The target is an AbiEi antitoxin, a transcriptional regulator of a type IV toxin-antitoxin system from the FCB group of bacteria: MKKEKFFTTNMVCAESRAEYYATLQKVQEGTLVRVKRGVFAKPDDLANVMVDIEKIIPGGILCMYSAWSYYGLTTQVPQQYDVAIKRGRKVTLPQYPSFSVHNLTDSVLDTGVTCAIISGYEVKIFDIEKSVCDAVKFRNKIGLDVCTEIVKNYLKRKDRNISKLMNYAKTLRVSKILEMYITMGT

The starting design is a 65-residue minibinder: QSEAEKALLANLQADLPTVFNGPGMSKKQKKRKLKRIAKFLKKHGVSKKAIRATLKQIRKKYLSQ

The predicted pose of the binder on its target:
């Protein structure tokens, strides 16, 4: 049976005013959490569960640890959702779950976008090759050991596409470092 | 040495455990990898001094068996 994990003001108020006040009382009691204006969730549904990113950050694209974990490129457990948005855009983030927002230029944001269905939600996500390039691009932020883990795990895959990877690497200006990993792996 | 050279060498250093601690890698295979590393660094303009120092470190750490 399908269960909504996020409740909007419209969904809660659809039946009566009394249900609206009961929702507010549940928030005051701690049995519901207001995740942003007009959006509510149960505390248990916020823990360790994939959420509907499109409802929270319309047009956001999963990246970084969210994407690396999705593709099985790292053993590190994501502590938050990493979502890329257009540079200059402002978003209101909920108290739960935790988000890290990454503002990217249009050319970078538009490179390697695909869709996936994760836990019943359709989400935008960078494809695996773009996500590997991100690990190299942001290597000083995430650490060189994490970058190495991600790249080497990608290179072990039978479905790897080196040409596609290197085309993205030119766009993100990380070709030399990726060439090093490829050369050393063979 | 340049910032680009430093970045390349730093990433190489982080990769070395995965390159040389792979299961079943013989001393012969390790020597072949070392030659490939030297050729790659020369191709990308790393100074002879930095290449020599890097290869010495790798030999000491991974080929001393």
């Amino acid at each position: 049976m399908k269960k909504e994990k996020f409740f909007t003001t419209n969904m809660v108020c659809a039946e009566s005013r009394a249900e609206y006040y009961a929702t507010l009382q549940k928030v005051q009691e701690g049995t519901l959490v207001r995740v942003k204006r007009g959006v509510f969730a149960k505390p248990d549904d916020l823990a360790n569960v994939m959420v509907d990113i499109e409802k929270i950050i319309p047009g956001g694209i999963l990246c970084m640890y969210s994407a690396w974990s999705y593709y099985g490129l790292t053993t590190q457990v994501p502590q938050q959702y990493d979502v890329a948005i257009k540079r200059g855009r402002k978003v209101t983030l909920p108290q739960y779950p935790s988000f890290s927002v990454h503002n990217l230029t249009d050319s970078v944001l538009d490179t390697g976008v695909t869709c996936a269905i994760i836990s019943g939600y359709e989400v935008k996500i960078f494809d695996i090759e773009k996500s590997v390039c991100d690990a190299v691009k942001f290597r000083n932020k995430i650490g060189l050991d994490v970058c190495t883990e991600i790249v080497k795990n990608y290179l072990k895959r039978k479905d790897r596409n080196i040409s596609k990877l290197m085309n993205y690497a030119k766009t993100l200006r990380v070709s030399k470092i990726l060439e090093m990993y490829i050369t050393m792996g063979t | 040495q340049s910032e680009a050279e430093k970045a390349l060498l730093a990433n190489l250093q982080a990769d070395l455990p995965t390159v040389f601690n792979g299961p079943g890698m013989s001393k012969k295979q390790k020597k072949r990898k070392l030659k490939r590393i030297a050729k790659f660094l020369k191709k990308h303009g790393v100074s002879k001094k930095a290449i020599r120092a890097t290869l010495k470190q790798i030999r000491k750490k991974y080929l001393s068996q």

The site lies on helices toward the target's C-terminus. It combines nonpolar and aromatic side chains, such as Leu144, Ile177, Met180, Tyr181 and Met184, with the charges of Arg139, Lys152, Lys176 and Glu179, and ends in a loop at Thr186. Every structure and binding outcome here comes from computation, not experiment. Each mutant is made from and compared with the parent, the best design so far.

The first mutant combines R36P and F40L in the binder's second helix. The starting design cannot be placed reliably on the target, so Arg36 and Phe40 have no assignable partners. Predicted affinity falls, and the placement stays uncertain. Proline may disturb the helix, but its effect cannot be separated from that of Leu40.

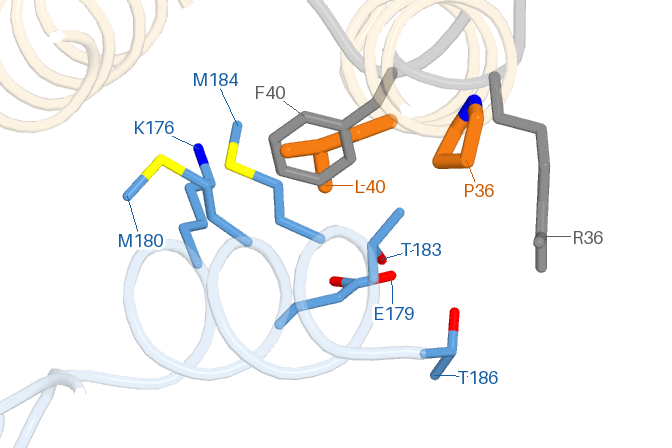
R36P and F40L near target Glu179, Met180 and Thr183, with old side chains in gray, new ones in orange and target residues in blue. Here and below, any dashes link polar atoms that lie close in one sampled model; the text follows the consensus of the predictions, so the two can differ.

L8M and I37L alter a nonpolar residue in each binder helix, neither with known contacts. The pair is predicted to impair binding. No dependable complex emerges to explain why such conservative changes are unfavorable.

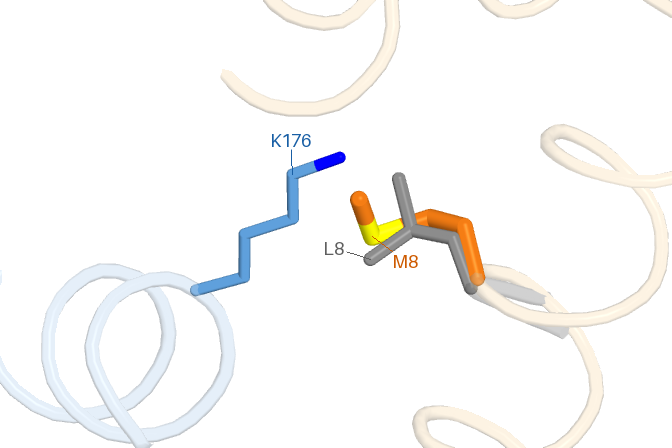
L8M beside target Lys176, with the parent overlaid on the mutant's pose.

L12F and F40S add an aromatic ring to the first helix and remove one from the second, again at positions without defined partners. Computed binding goes down. The binder still has no settled position, so the cause remains open.

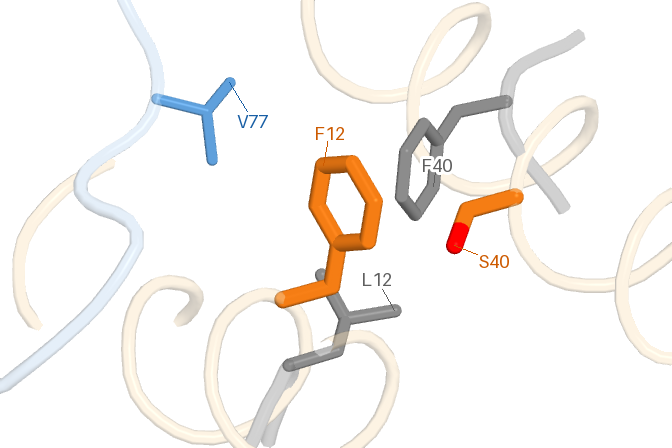
L12F and F40S with target Val77, the parent overlaid on the mutant's pose.

D15L replaces an aspartate of the first helix, its contacts likewise unknown, with a nonpolar side chain of similar size. The mutant is predicted to bind more weakly. Its model is too uncertain to interpret, and the starting design remains the parent.

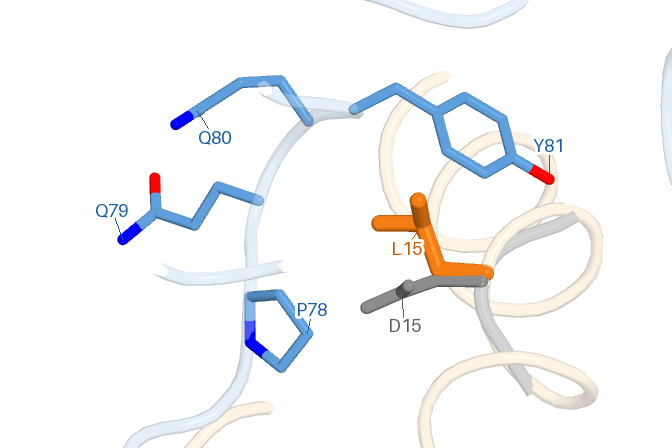
D15L with target Pro78, Gln79, Gln80 and Tyr81, the parent overlaid on the mutant's pose.

N11E and H44Y change Asn11 in the first helix and His44 in the second, neither of which has an established partner. Predicted affinity rises sharply, and both mutations are carried forward. The binder now takes a well-defined position. Its Glu11 forms a salt bridge with target Arg139 and lies against Met180, while its Tyr44 rests on target Lys176 and Glu179 and hydrogen-bonds to the latter. A polar anchor on each helix plausibly fixes the orientation, though neither mutation can be credited alone.

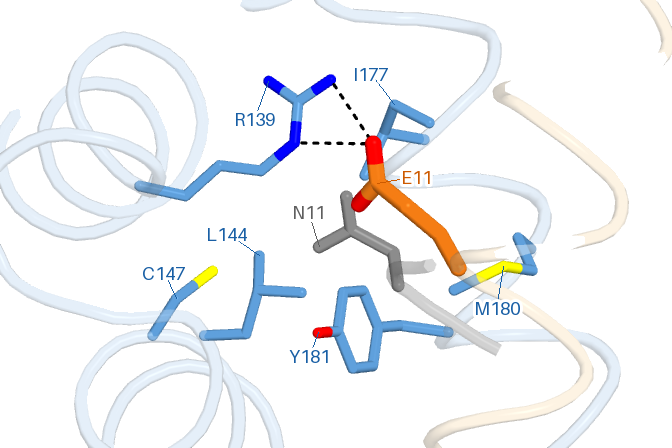
N11E among target Arg139, Leu144, Met180 and Tyr181.

R36Q and Y44F come next. In the parent, Arg36 hydrogen-bonds to target Thr186, including its backbone, and Tyr44 to target Glu179. Predicted binding is greatly reduced, and the complex loses its definition. Phenylalanine lacks tyrosine's hydroxyl and glutamine is shorter than arginine, so lost hydrogen bonds at either position may be responsible.

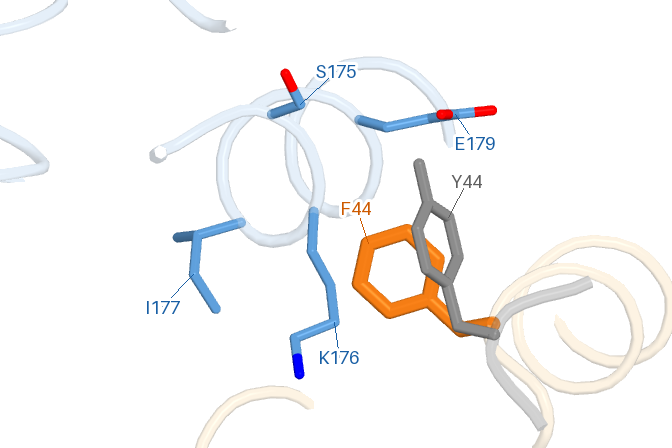
Y44F near target Lys176 and Glu179, with the mutant overlaid on the parent's pose.

D15L is now made in a parent whose Asp15 forms a salt bridge with target Lys152 and touches Met184. The mutation is predicted to improve binding and is kept. Leu15 nestles against target Met180, Tyr181 and Met184. Covering this nonpolar patch apparently outweighs losing the salt bridge and some other contacts, including that of binder Leu16 with Met184. The same mutation is unfavorable in the starting design, which suggests that leucine helps only once the binder is held facing the patch.

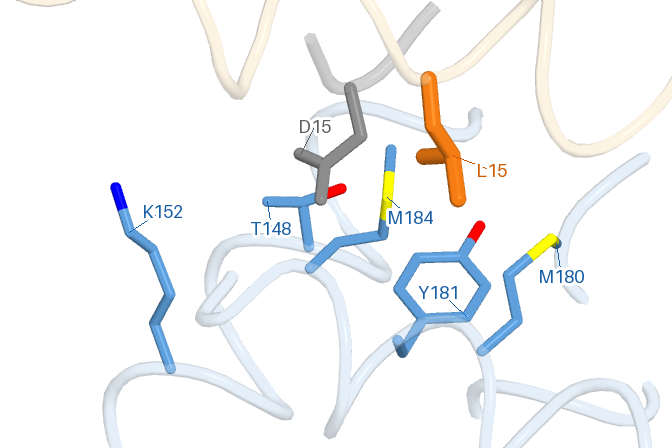
D15L among target Lys152, Met180, Tyr181 and Met184.

L12M and L15E replace leucines that both contact target Met180 and Met184, with Leu15 also reaching Tyr181. Computed binding goes down steeply. Met12 keeps the partners of Leu12, but Glu15 leaves the methionines, lies against target Leu144 and Tyr181, and hydrogen-bonds to Thr148 and Tyr181. These bonds probably fail to repay the lost packing and the cost of stripping water from a carboxylate, although Met12 may contribute to the decline.

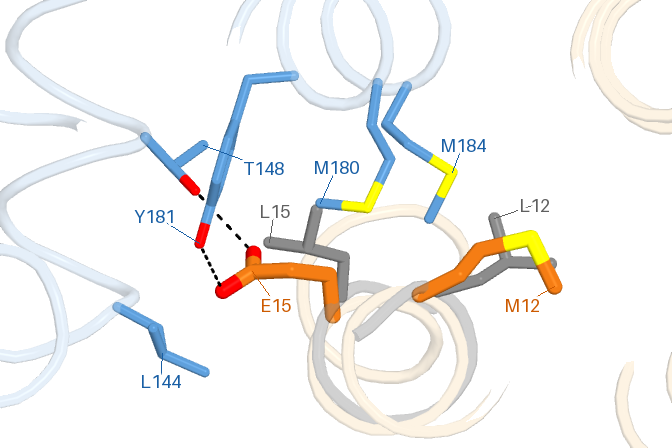
L12M and L15E with target Leu144, Thr148, Met180, Tyr181 and Met184.

R36A and F40L act on the second helix, where Arg36 now touches target Thr183 and hydrogen-bonds to its backbone, and Phe40 lies over target Glu179 and Met180. The mutant is predicted to bind far more weakly and has no reliable placement. Alanine cannot supply the side-chain hydrogen bond, and leucine lacks the ring's flat face; either loss could loosen this helix's hold.

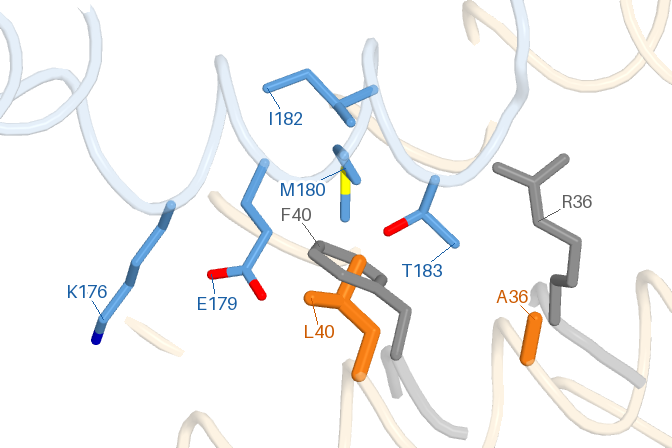
R36A and F40L near target Glu179, Met180 and Thr183.

F40M and K43I change the same phenylalanine along with Lys43, a salt-bridge partner of target Glu179. Predicted affinity falls a long way. Met40 contacts target Met180 and Thr183 but not Glu179, and Ile43 finds no lasting partner. Both positions thus let go of Glu179, a likely reason for the result.

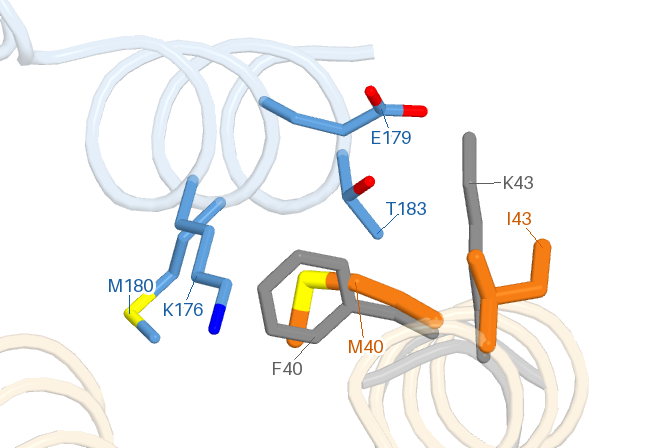
F40M and K43I with target Lys176, Glu179, Met180 and Thr183.

L12P substitutes the first-helix leucine that sits against target Met180 and Met184. It is predicted to impair binding severely. Pro12 makes no persistent contact, and the binder adopts a different pose. Proline lacks both leucine's reach and a backbone amide hydrogen, so it probably damages the packing and the helix together.

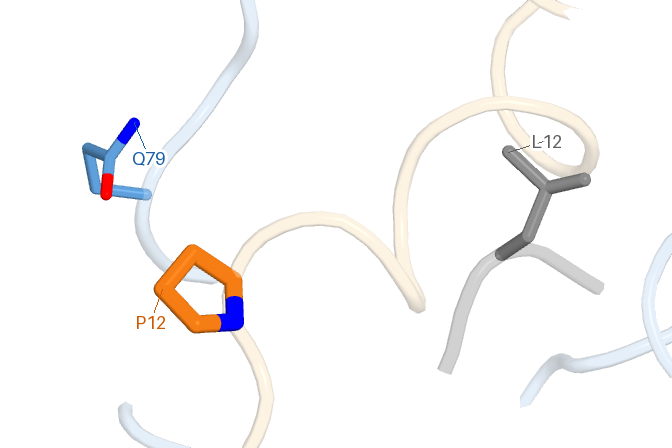
L12P with target Gln79, the parent overlaid on the mutant's pose.

T18N exchanges one small polar residue for another where the binder only grazes target Thr148. Predicted binding is essentially unchanged, and the parent is retained. Asn18 brushes target Thr148 and Lys152, while neighboring contacts shift: binder Glu11 gains a hydrogen bond to target Tyr181, and binder Leu15 loses touch with Met180. Position 18 seems peripheral enough to accept either side chain.

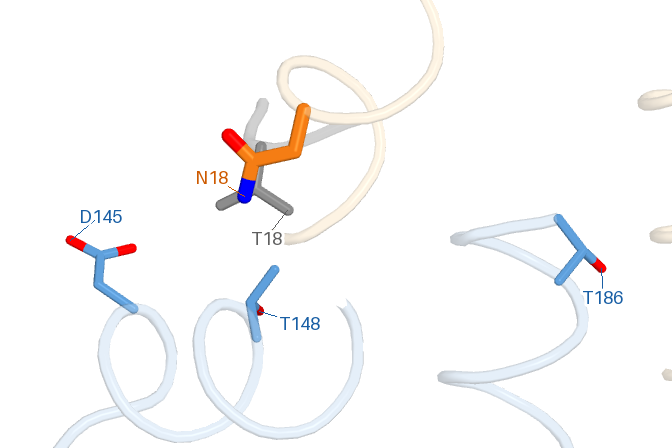
T18N near target Asp145, Thr148 and Thr186.

F40L and Y44H alter the binder's rings over target Lys176, Glu179 and Met180, restoring the original histidine at position 44. Computed binding goes down sharply. The binder settles elsewhere, with Leu40 just reaching target Gln79 and His44 making a backbone hydrogen bond to target Lys36. Glu11 and Leu15 apparently cannot maintain the pose when both larger rings are replaced.

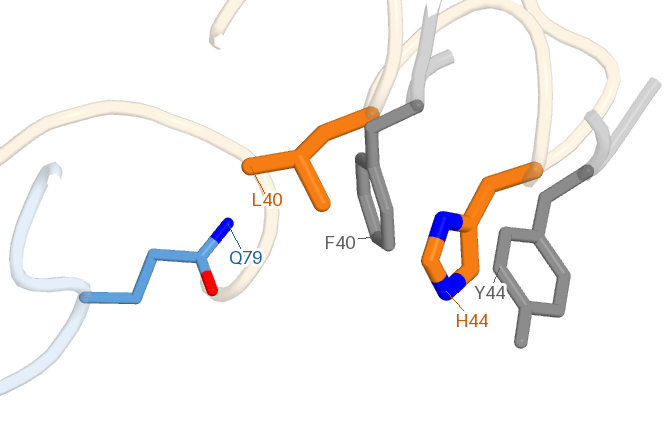
F40L and Y44H with target Gln79, the parent overlaid on the mutant's pose.

V19L enlarges a valine that touches target Met184, and the accompanying K43N replaces the lysine paired with target Glu179. Predicted binding is much reduced. Leu19 still meets Met184, whereas Asn43 has no stable contact. The missing salt bridge is a plausible cause, as with Ile43, but extra bulk at position 19 cannot be ruled out.

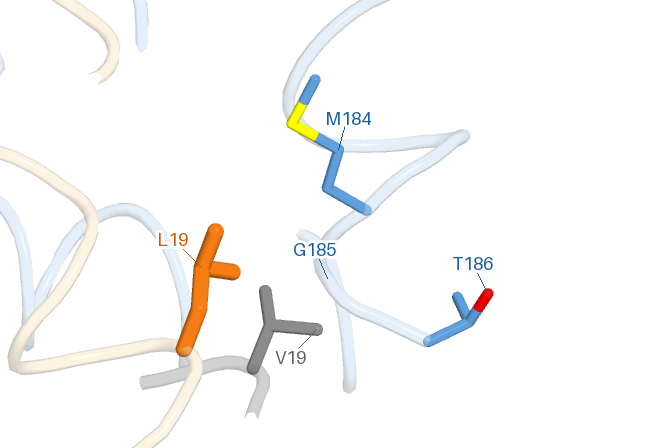
V19L beside target Met184, Gly185 and Thr186.

V19A and F40Y shorten the valine next to target Met184 and add a hydroxyl to the ring over target Glu179 and Met180. The mutant is predicted to bind more tightly, and both mutations are kept. Ala19 still touches Met184, while Tyr40 preserves the ring's contacts and adds a hydrogen bond to the backbone of target Lys176. Binder Glu11 also gains a hydrogen bond to target Tyr181, though that bond brings no net benefit in the T18N mutant. The new hydroxyl is an attractive explanation, but the smaller Ala19 may share the credit.

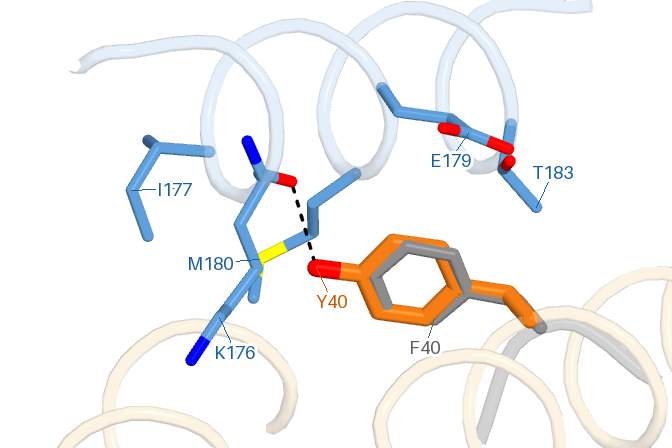
F40Y among target Lys176, Ile177, Glu179 and Met180.

The best design overall, predicted to bind far more tightly than the start, carries N11E, D15L, V19A, F40Y and H44Y: QSEAEKALLAELQALLPTAFNGPGMSKKQKKRKLKRIAKYLKKYGVSKKAIRATLKQIRKKYLSQ

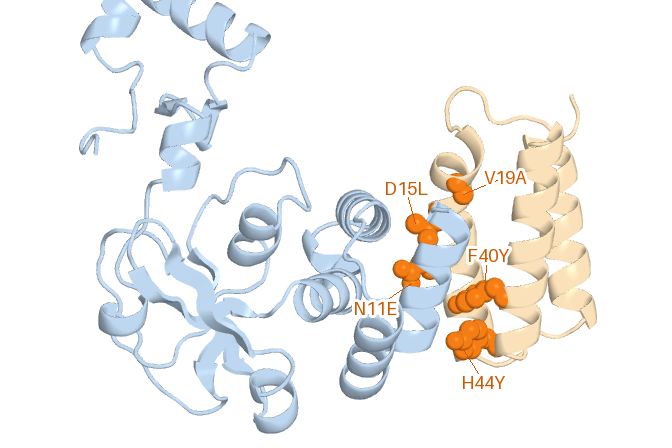
The final complex, with the target in pale blue, the binder in pale orange and side chains that differ from the start as orange spheres.

Against this target, the predictions favor a nonpolar center bordered by matched polar groups. Binder Leu8, Leu12, Leu15, Leu16, Ala19 and Ile37 together cover target Met180, Tyr181 and Met184, with leucine preferred to an acid at position 15 once the pose is established. Beside them, a glutamate at position 11 engages target Arg139 and Tyr181. On the second helix, the favored arrangement has tyrosines at 40 and 44 to pack and hydrogen-bond around target Lys176 and Glu179, a lysine at 43 to pair with Glu179, and the long basic side chains of Lys33 and Arg36 to reach the target's C-terminal backbone.

The predictions disfavor proline within the helices, loss of the aromatic ring at 40 or the tyrosine at 44, and neutral replacements for Arg36 or Lys43. Most of these preferences rest on paired mutations, so they are firmer as a pattern than as rules for single residues.